User: An arginine projects from a loop at the binding site of this target, a MarR family transcriptional regulator from Phyllobacteriaceae. How does a 68-residue minibinder meet it and the surrounding surface?

Target: MSNIVYPVNGLKPNMIATKDQPGTQIDHGMLHDLVGHLLRHAFNRGQATFAEVFDGDGITSLQFMILELISRNPGISHSRISRGVGAAPSVVTTTLKPLLVDGTIAVTPSTRDRRVICYHMTESGELWFKGLRPKIEACEDLFARGLNPDERQELLRLLRILSDI

Starting binder: EEEEEEEEAEEFFEQMIKFFEKKIQKMKEEAKKNGGKSKKAKEKLKALQKNFEQFKAMYEEVLAALKQ

In silico complex, binder last:
């Protein structure tokens, strides 16, 4: 989610060497009490977990999310995919390119407006993706292994409220 | 709003055509390298070219709709 990550810009460099020493824990100060800061770190760890679990499968986490949306919503438009995954339309385009080329998904004209780009899963794409779905459970188990089942369900409930999706 | 979607759709199709062409050229070059995988490589290239032909037909439909 490139639109969410903000680089720290405009900070003045220290005139004197900082107390930052290799191997010490960073003092996050008030940031440890900010939901957004914690979510960014959890998101980054989830991305790394996905990459580890799906190593060798030729799929990114964004591709996985988009394929799930297309599978559950055959004929979904480009703009609705963009809103559904929270990514700019150009990012969706870039992410979809290899999936269109390898025939995992296909484009169809919209039934309402033939100029609107819509997508569906091909038969071979659906079969391939069905084989990947069990790995997402392993991915979630590894990501959330520090939480017991009740904590995991409560976290999901709270995140659904917070994300308003 | 609709006109912005039309321009984005046309740009999308043009970008995809270039992407298909690049992939096809790369596969043709790989198929030339060695005969060891030439049957599989030819079948994959054929499938990619068929997929590209279908994609181009869709683009032609979009262009026709934009002129109406």
């Amino acid at each position: 989610m490139s639109n969410i990550v903000y680089p720290v810009n405009g900070l003045k460099p220290n005139m004197i060497a900082t107390k930052d020493q290799p191997g010490t824990q960073i003092d996050h100060g008030m940031l440890h009490d900010l939901v957004g800061h914690l979510l960014r770190h959890a998101f980054n760890r989830g991305q790394a977990t996905f990459a580890e679990v799906f190593d060798g499968d030729g799929i990114t986490s964004l591709q996985f999310m988009i394929l799930e949306l297309i599978s559950r919503n055959p004929g979904i438009s480009h703009s609705r995919i963009s809103r559904g995954v929270g990514a700019a339309p150009s990012v969706v385009t870039t992410t979809l390119k290899p999936l269109l080329v390898d025939g995992t998904i296909a484009v169809t004209p919209s039934t309402r407006d033939r100029r609107v780009i819509c997508y569906h899963m091909t038969e071979s794409g659906e079969l391939w993706f069905k084989g990947l779905r069990p790995k997402i459970e392993a991915c979630e188990d590894l990501f959330a292994r520090g939480l017991n089942p009740d904590e995991r369900q409560e976290l999901l409930r709270l995140l659904r409220i917070l994300s308003d999706i | 709003e609709e006109e912005e979607e039309e321009e984005e759709a046309e740009e999308f199709f043009e970008q995809m055509i270039k992407f298909f062409e690049k992939k096809i050229q790369k596969m043709k070059e790989e198929a030339k390298k060695n005969g060891g995988k030439s049957k599989k490589a030819k079948e994959k290239l054929k499938a990619l070219q068929k997929n590209f032909e279908q994609f181009k037909a869709m683009y032609e439909e979009v262009l026709a709709a934009l002129k109406q």

Reply: That arginine, the target's Arg115, forms a salt bridge with binder Glu6. Further along the binder's first helix, Phe12, Met16, Phe19 and Phe20 cover a target patch including Lys97, Leu100 and Val101. The second helix meets the target's Val107, Pro109 and Arg114. Residues numbered above 68 always belong to the target.

All structures and binding outcomes here are computed, not measured. Each variant is built on and compared with the reference, the best design so far.

User: What happens with lysine 23 to glycine and leucine 66 to tyrosine?

Reply: The pair is predicted to weaken binding. Tyr66 still rests against Arg115, but Gly23 loses the lysine's contact with Val101. Glycine may also destabilize the first helix.

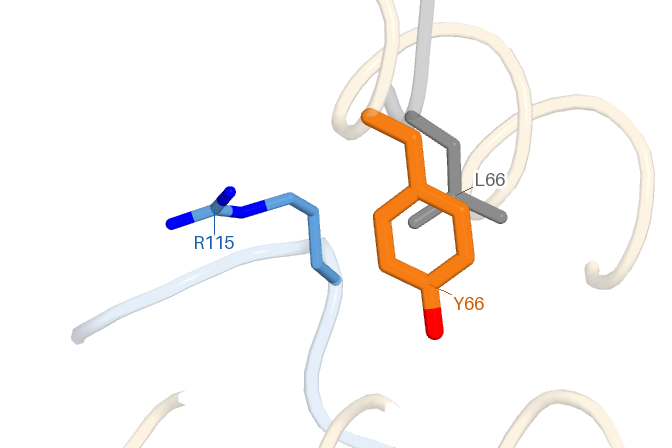
Leucine 66 to tyrosine beside Arg115, with the old side chain gray, the new one orange and the target blue. Only one of the repeated predictions is pictured each time, with dashes for its possible hydrogen bonds; the description keeps to bonds found in a majority of the models.

User: And glutamate 6 to asparagine, alanine 9 to glycine and phenylalanine 55 to valine?

Reply: This variant ranks lower, and its placement is uncertain. Glu6 paired with Arg115, Ala9 lay against Ile117 and Phe55 grazed Val107, so any of the substitutions could matter.

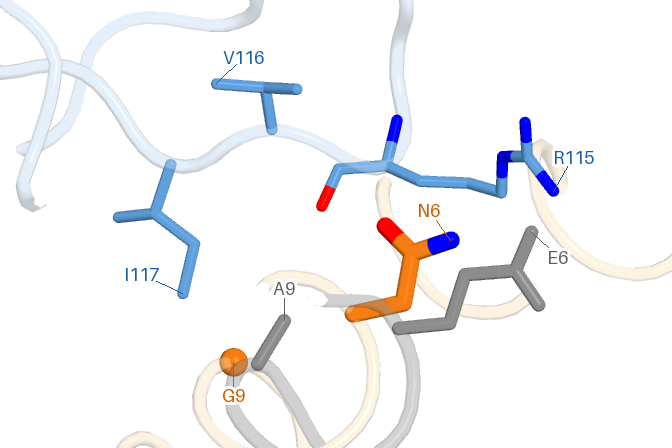
Glutamate 6 to asparagine and alanine 9 to glycine, near target Arg115 and Ile117.

User: What about phenylalanine 12 to methionine with leucine 66 to glutamine?

Reply: Predicted affinity is lower. Phe12 nestled among Thr93, Leu100, Ile117 and Tyr119, whereas methionine reaches only Thr93 and Ile117. Gln66 stays on Arg115 and contacts form elsewhere, which suggests the missing ring is the cost.

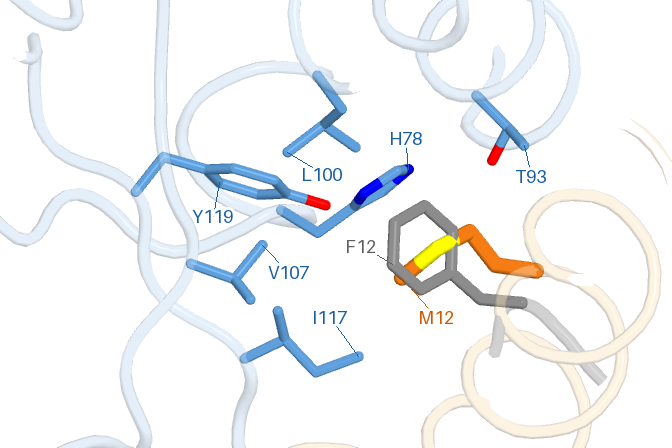
Phenylalanine 12 to methionine among target Thr93, Leu100, Ile117 and Tyr119.

User: Phenylalanine 12 to leucine with glutamate 61 to alanine?

Reply: The modelled interface deteriorates sharply, leaving no reliable arrangement to inspect. The aromatic ring and Glu61's salt bridge to Arg114 are removed together.

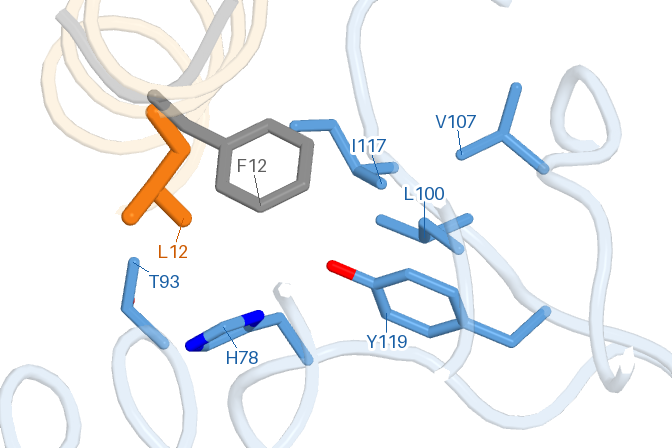
Phenylalanine 12 to leucine among target Thr93, Leu100, Ile117 and Tyr119.

User: Lysine 40 to valine alone?

Reply: It is predicted to be harmless, but brings no gain and is not kept. Neither side chain at this second-helix position steadily touches the target.

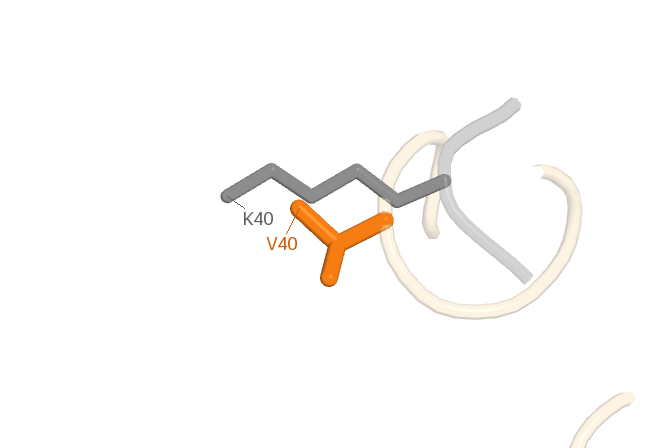
Lysine 40 to valine, with no target residue close enough to draw.

User: How does glutamate 61 to glutamine fare?

Reply: It ranks about the same, so the reference stands. The salt bridge to Arg114 gives way to a faint contact with Pro109, implying that this charge pair contributes little.

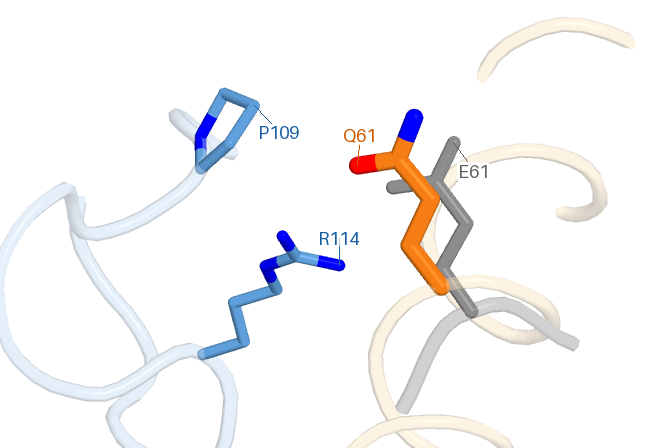
Glutamate 61 to glutamine near target Pro109 and Arg114.

User: Asparagine 51 to tryptophan, methionine 58 to threonine and valine 62 to glutamate?

Reply: Together they are predicted to be very harmful. Asn51 hydrogen-bonded to the backbone of Leu100 and Val101, Met58 covered Val107 and Pro109, and Val62 brushed Arg114. The variant cannot be placed confidently, so the cause is unresolved.

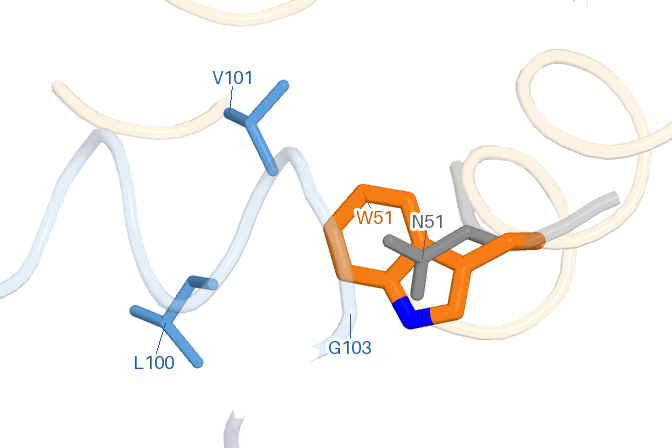
Asparagine 51 to tryptophan, overlaid on the reference pose, near target Leu100, Val101 and Gly103.

User: Phenylalanine 13 to arginine with phenylalanine 55 to isoleucine?

Reply: Predicted affinity is far lower, with no dependable pose. Both rings only skimmed Val107, which hardly explains the drop. They may help hold the binder's helices together.

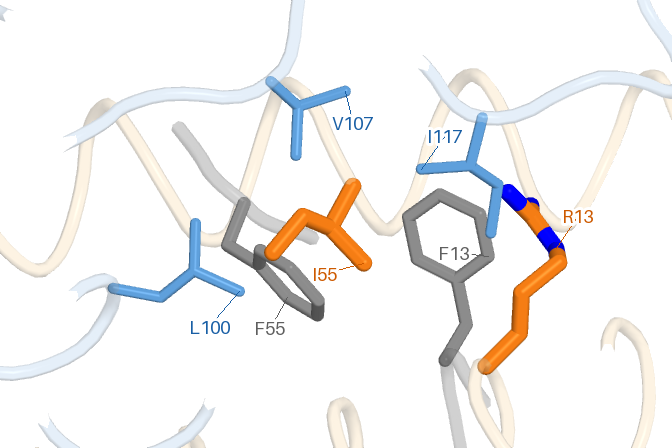
Phenylalanine 13 to arginine and phenylalanine 55 to isoleucine, near target Leu100, Val107 and Ile117.

User: Methionine 58 to valine with glutamate 60 to lysine?

Reply: This variant ranks higher and becomes the reference. Val58 keeps the contacts with Val107 and Pro109, Phe55 now settles against Val107, and position 60 still makes no steady contact. The shorter valine may let the second helix sit closer, though its effect is not isolated.

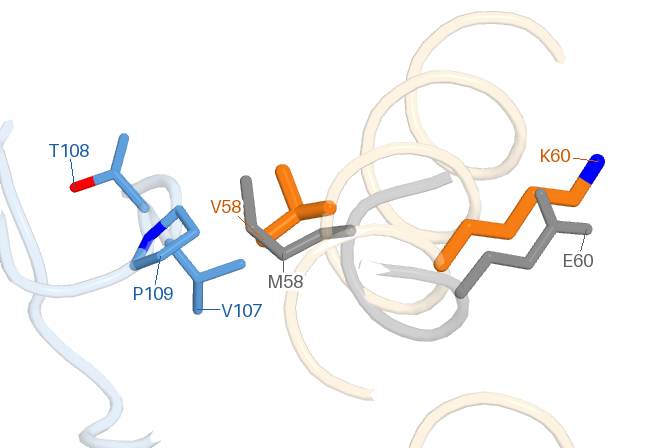
Methionine 58 to valine and glutamate 60 to lysine, with target Val107, Thr108 and Pro109.

User: Phenylalanine 20 to asparagine with phenylalanine 55 to lysine?

Reply: These are predicted to weaken binding greatly, and the binder's position becomes unclear. The rings covered Val101 and Val107, nonpolar surfaces that polar replacements probably suit poorly.

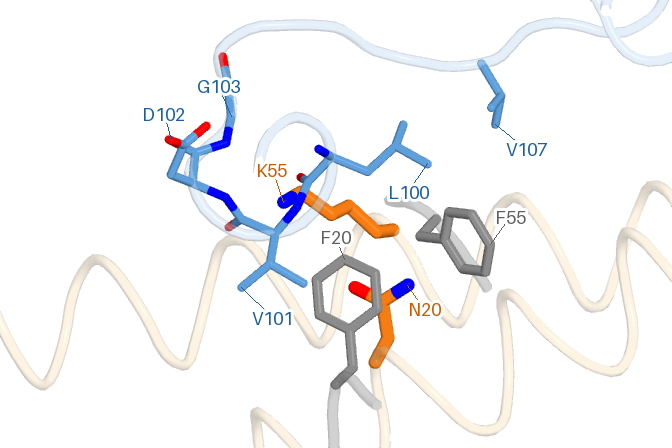
Phenylalanine 20 to asparagine and phenylalanine 55 to lysine, overlaid on the reference pose, near target Val101 and Val107.

User: Glutamine 15 to glutamate, phenylalanine 19 to glutamine and leucine 66 to methionine?

Reply: The modelled interface improves, and all three carry forward. Glu15 forms a salt bridge with Lys97, which glutamine only grazed. Gln19 largely releases Lys97 and Val101, while Met66 stays on Arg115. The binder shifts: Lys23 pairs with Asp102, Phe20 gains Leu100, Ala9 leaves Ile117, and Phe12 trades Leu100 and Ile117 for Lys97. The new charge pairs plausibly outweigh the lost packing.

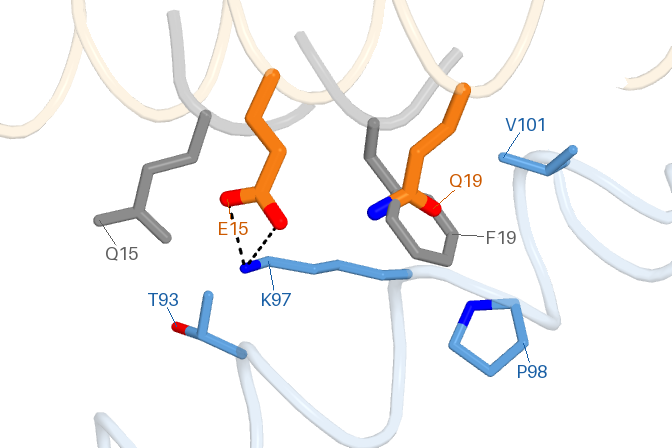
Phenylalanine 19 to glutamine and glutamine 15 to glutamate, near target Thr93, Lys97 and Val101.

User: Glutamate 15 to histidine with lysine 23 to glutamate?

Reply: This combination is predicted to be harmful. His15 hydrogen-bonds to Lys97 and Glu23 still touches Val101, but both salt bridges disappear, and Asp102 may repel the new glutamate. The pose shifts too, costing Gln54 its hydrogen bond to the Val107 backbone.

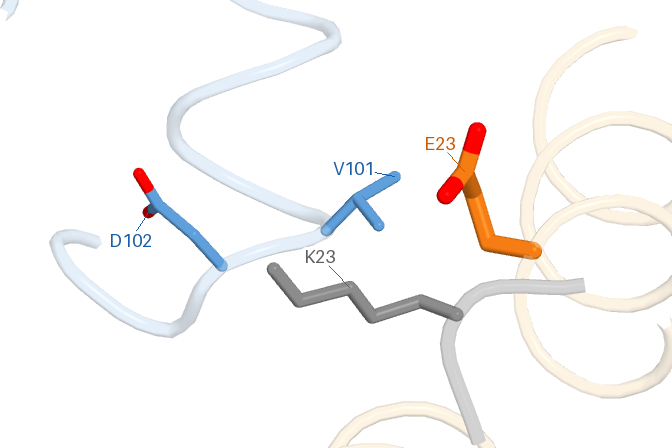
Lysine 23 to glutamate near target Val101 and Asp102.

User: Glutamate 61 to glutamine, now with lysine 67 to arginine?

Reply: Predicted affinity is essentially unchanged, and neither is kept. Neither position steadily engages the target in the reference. Afterwards, Gln61 merely brushes Pro109 and Arg114.

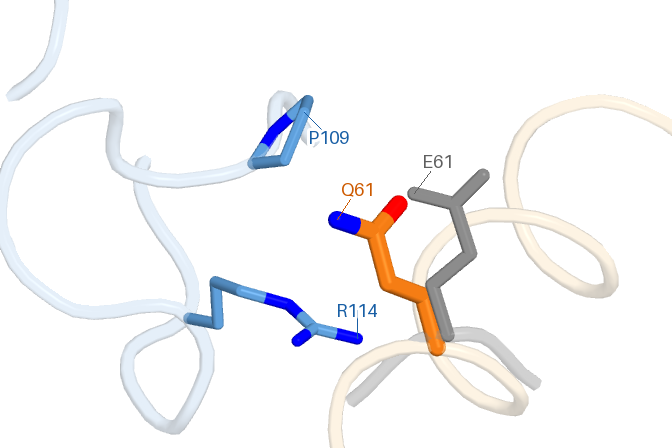
Glutamate 61 to glutamine beside target Pro109 and Arg114.

User: Methionine 16 to arginine?

Reply: It ranks far lower, without a trustworthy pose. Met16 lay against Lys97 and Leu100, so arginine would probably bury a positive charge next to another.

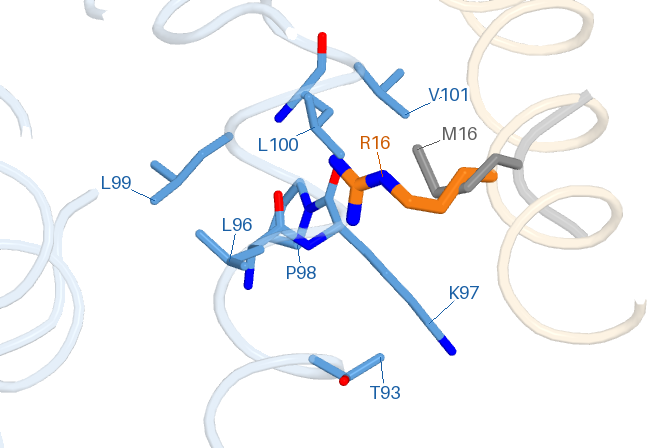
Methionine 16 to arginine, overlaid on the reference pose, near target Lys97 and Leu100.

User: Methionine 16 to valine with leucine 48 to serine?

Reply: The pair is predicted to be helpful and joins the reference. Val16 keeps Lys97 and Leu100, while Ser48 gives up faint contacts with Val101 and Gly103. Phe12 regains Leu100 and Ile117 and Glu2 pairs with Arg115, although Gln54 and Tyr59 lose contacts. A compact residue at 16 may let Phe12 seat better, but either substitution could contribute.

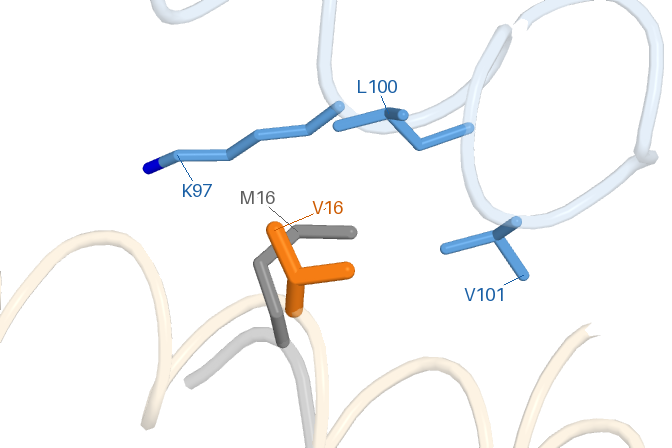
Methionine 16 to valine near target Lys97, Leu100 and Val101.

User: Glutamate 2 to tyrosine with asparagine 51 to lysine?

Reply: The modelled interface deteriorates. Lys51 hydrogen-bonds to the backbone of Gly103, a residue that asparagine scarcely reached, but Tyr2 loses the salt bridge to Arg115. That loss may outweigh the gain.

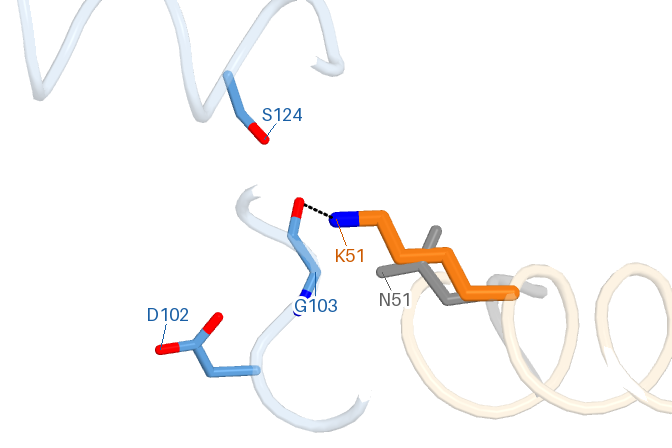
Asparagine 51 to lysine near target Asp102, Gly103 and Ser124.

User: Alanine 9 to lysine?

Reply: This substitution is predicted to strengthen binding and is kept. Ala9 has no steady contact in the reference, whereas the longer lysine reaches the Arg115 backbone. That hydrogen bond is the likely source of the gain.

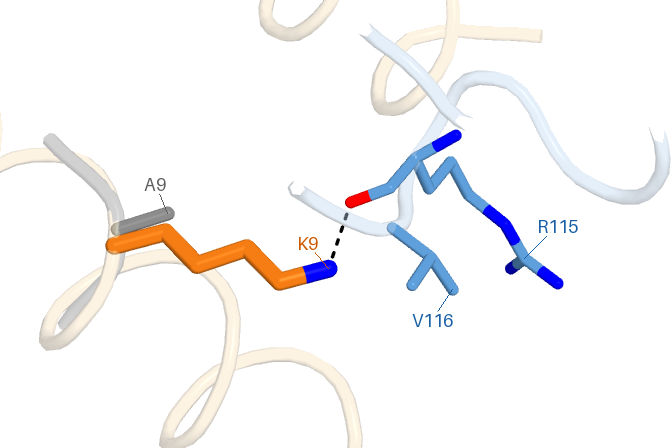
Alanine 9 to lysine near target Arg115 and Val116.

User: Phenylalanine 12 to valine with glutamate 43 to lysine?

Reply: Predicted affinity is much lower. Val12 retains Thr93 but loses Lys97, Leu100 and Ile117, and a restored salt bridge between Glu61 and Arg114 does not compensate. Position 43 has no steady contact either way, pointing to the lost ring.

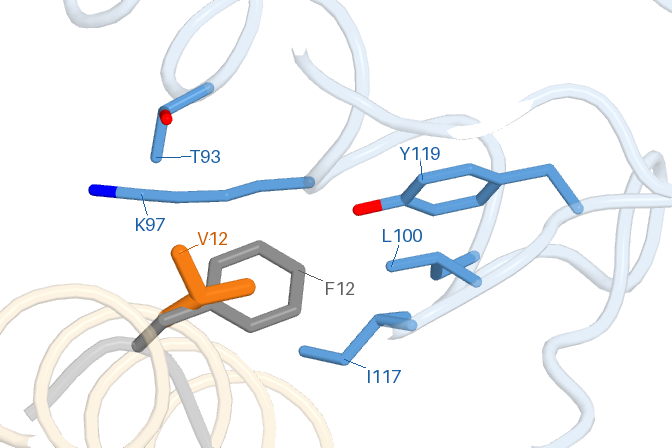
Phenylalanine 12 to valine among target Thr93, Lys97, Leu100 and Ile117.

User: Which design is best overall?

Reply: The reference that gained Lys9, which also carries Glu15, Val16, Gln19, Ser48, Val58, Lys60 and Met66. It ranks far higher than the start, with a confidently predicted interface.

Final binder: EEEEEEEEKEEFFEEVIKQFEKKIQKMKEEAKKNGGKSKKAKEKLKASQKNFEQFKAVYKEVLAAMKQ

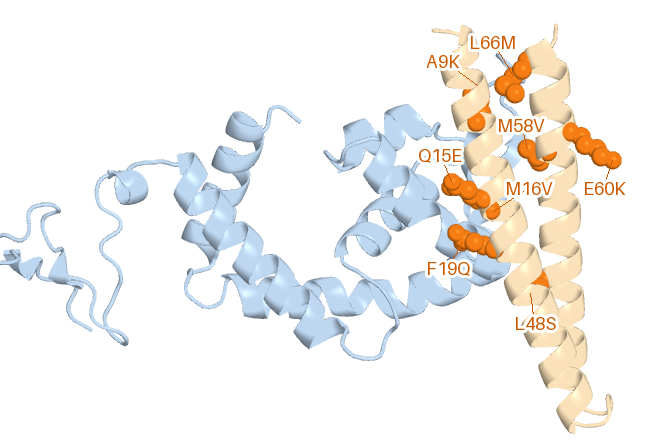
The final complex, with the target pale blue, the binder pale orange and side chains that differ from the start as orange spheres.

User: What does this target want from a binder?

Reply: The predictions favor a nonpolar center: an aromatic ring at binder position 12 against the target's Thr93, Lys97, Leu100 and Ile117, a compact hydrophobic residue at 16, and phenylalanines at 13 and 20 covering Ile117, Leu100 and Val101. On the second helix, they favor Phe55 and Val58 over the strand bearing Val107.

Around that center, they favor matched polar partners: Glu15 for Lys97, Lys23 near Val101 and Asp102, Glu2 for the charge of Arg115, and Lys9 for its backbone. Positions 40, 61 and 67 appear tolerant.

They disfavor arginine at 16. Shrinking Phe12, replacing the rings at 13, 20 or 55, and removing the charges at 2, 15 or 23 also look best avoided, although that evidence comes from combined substitutions.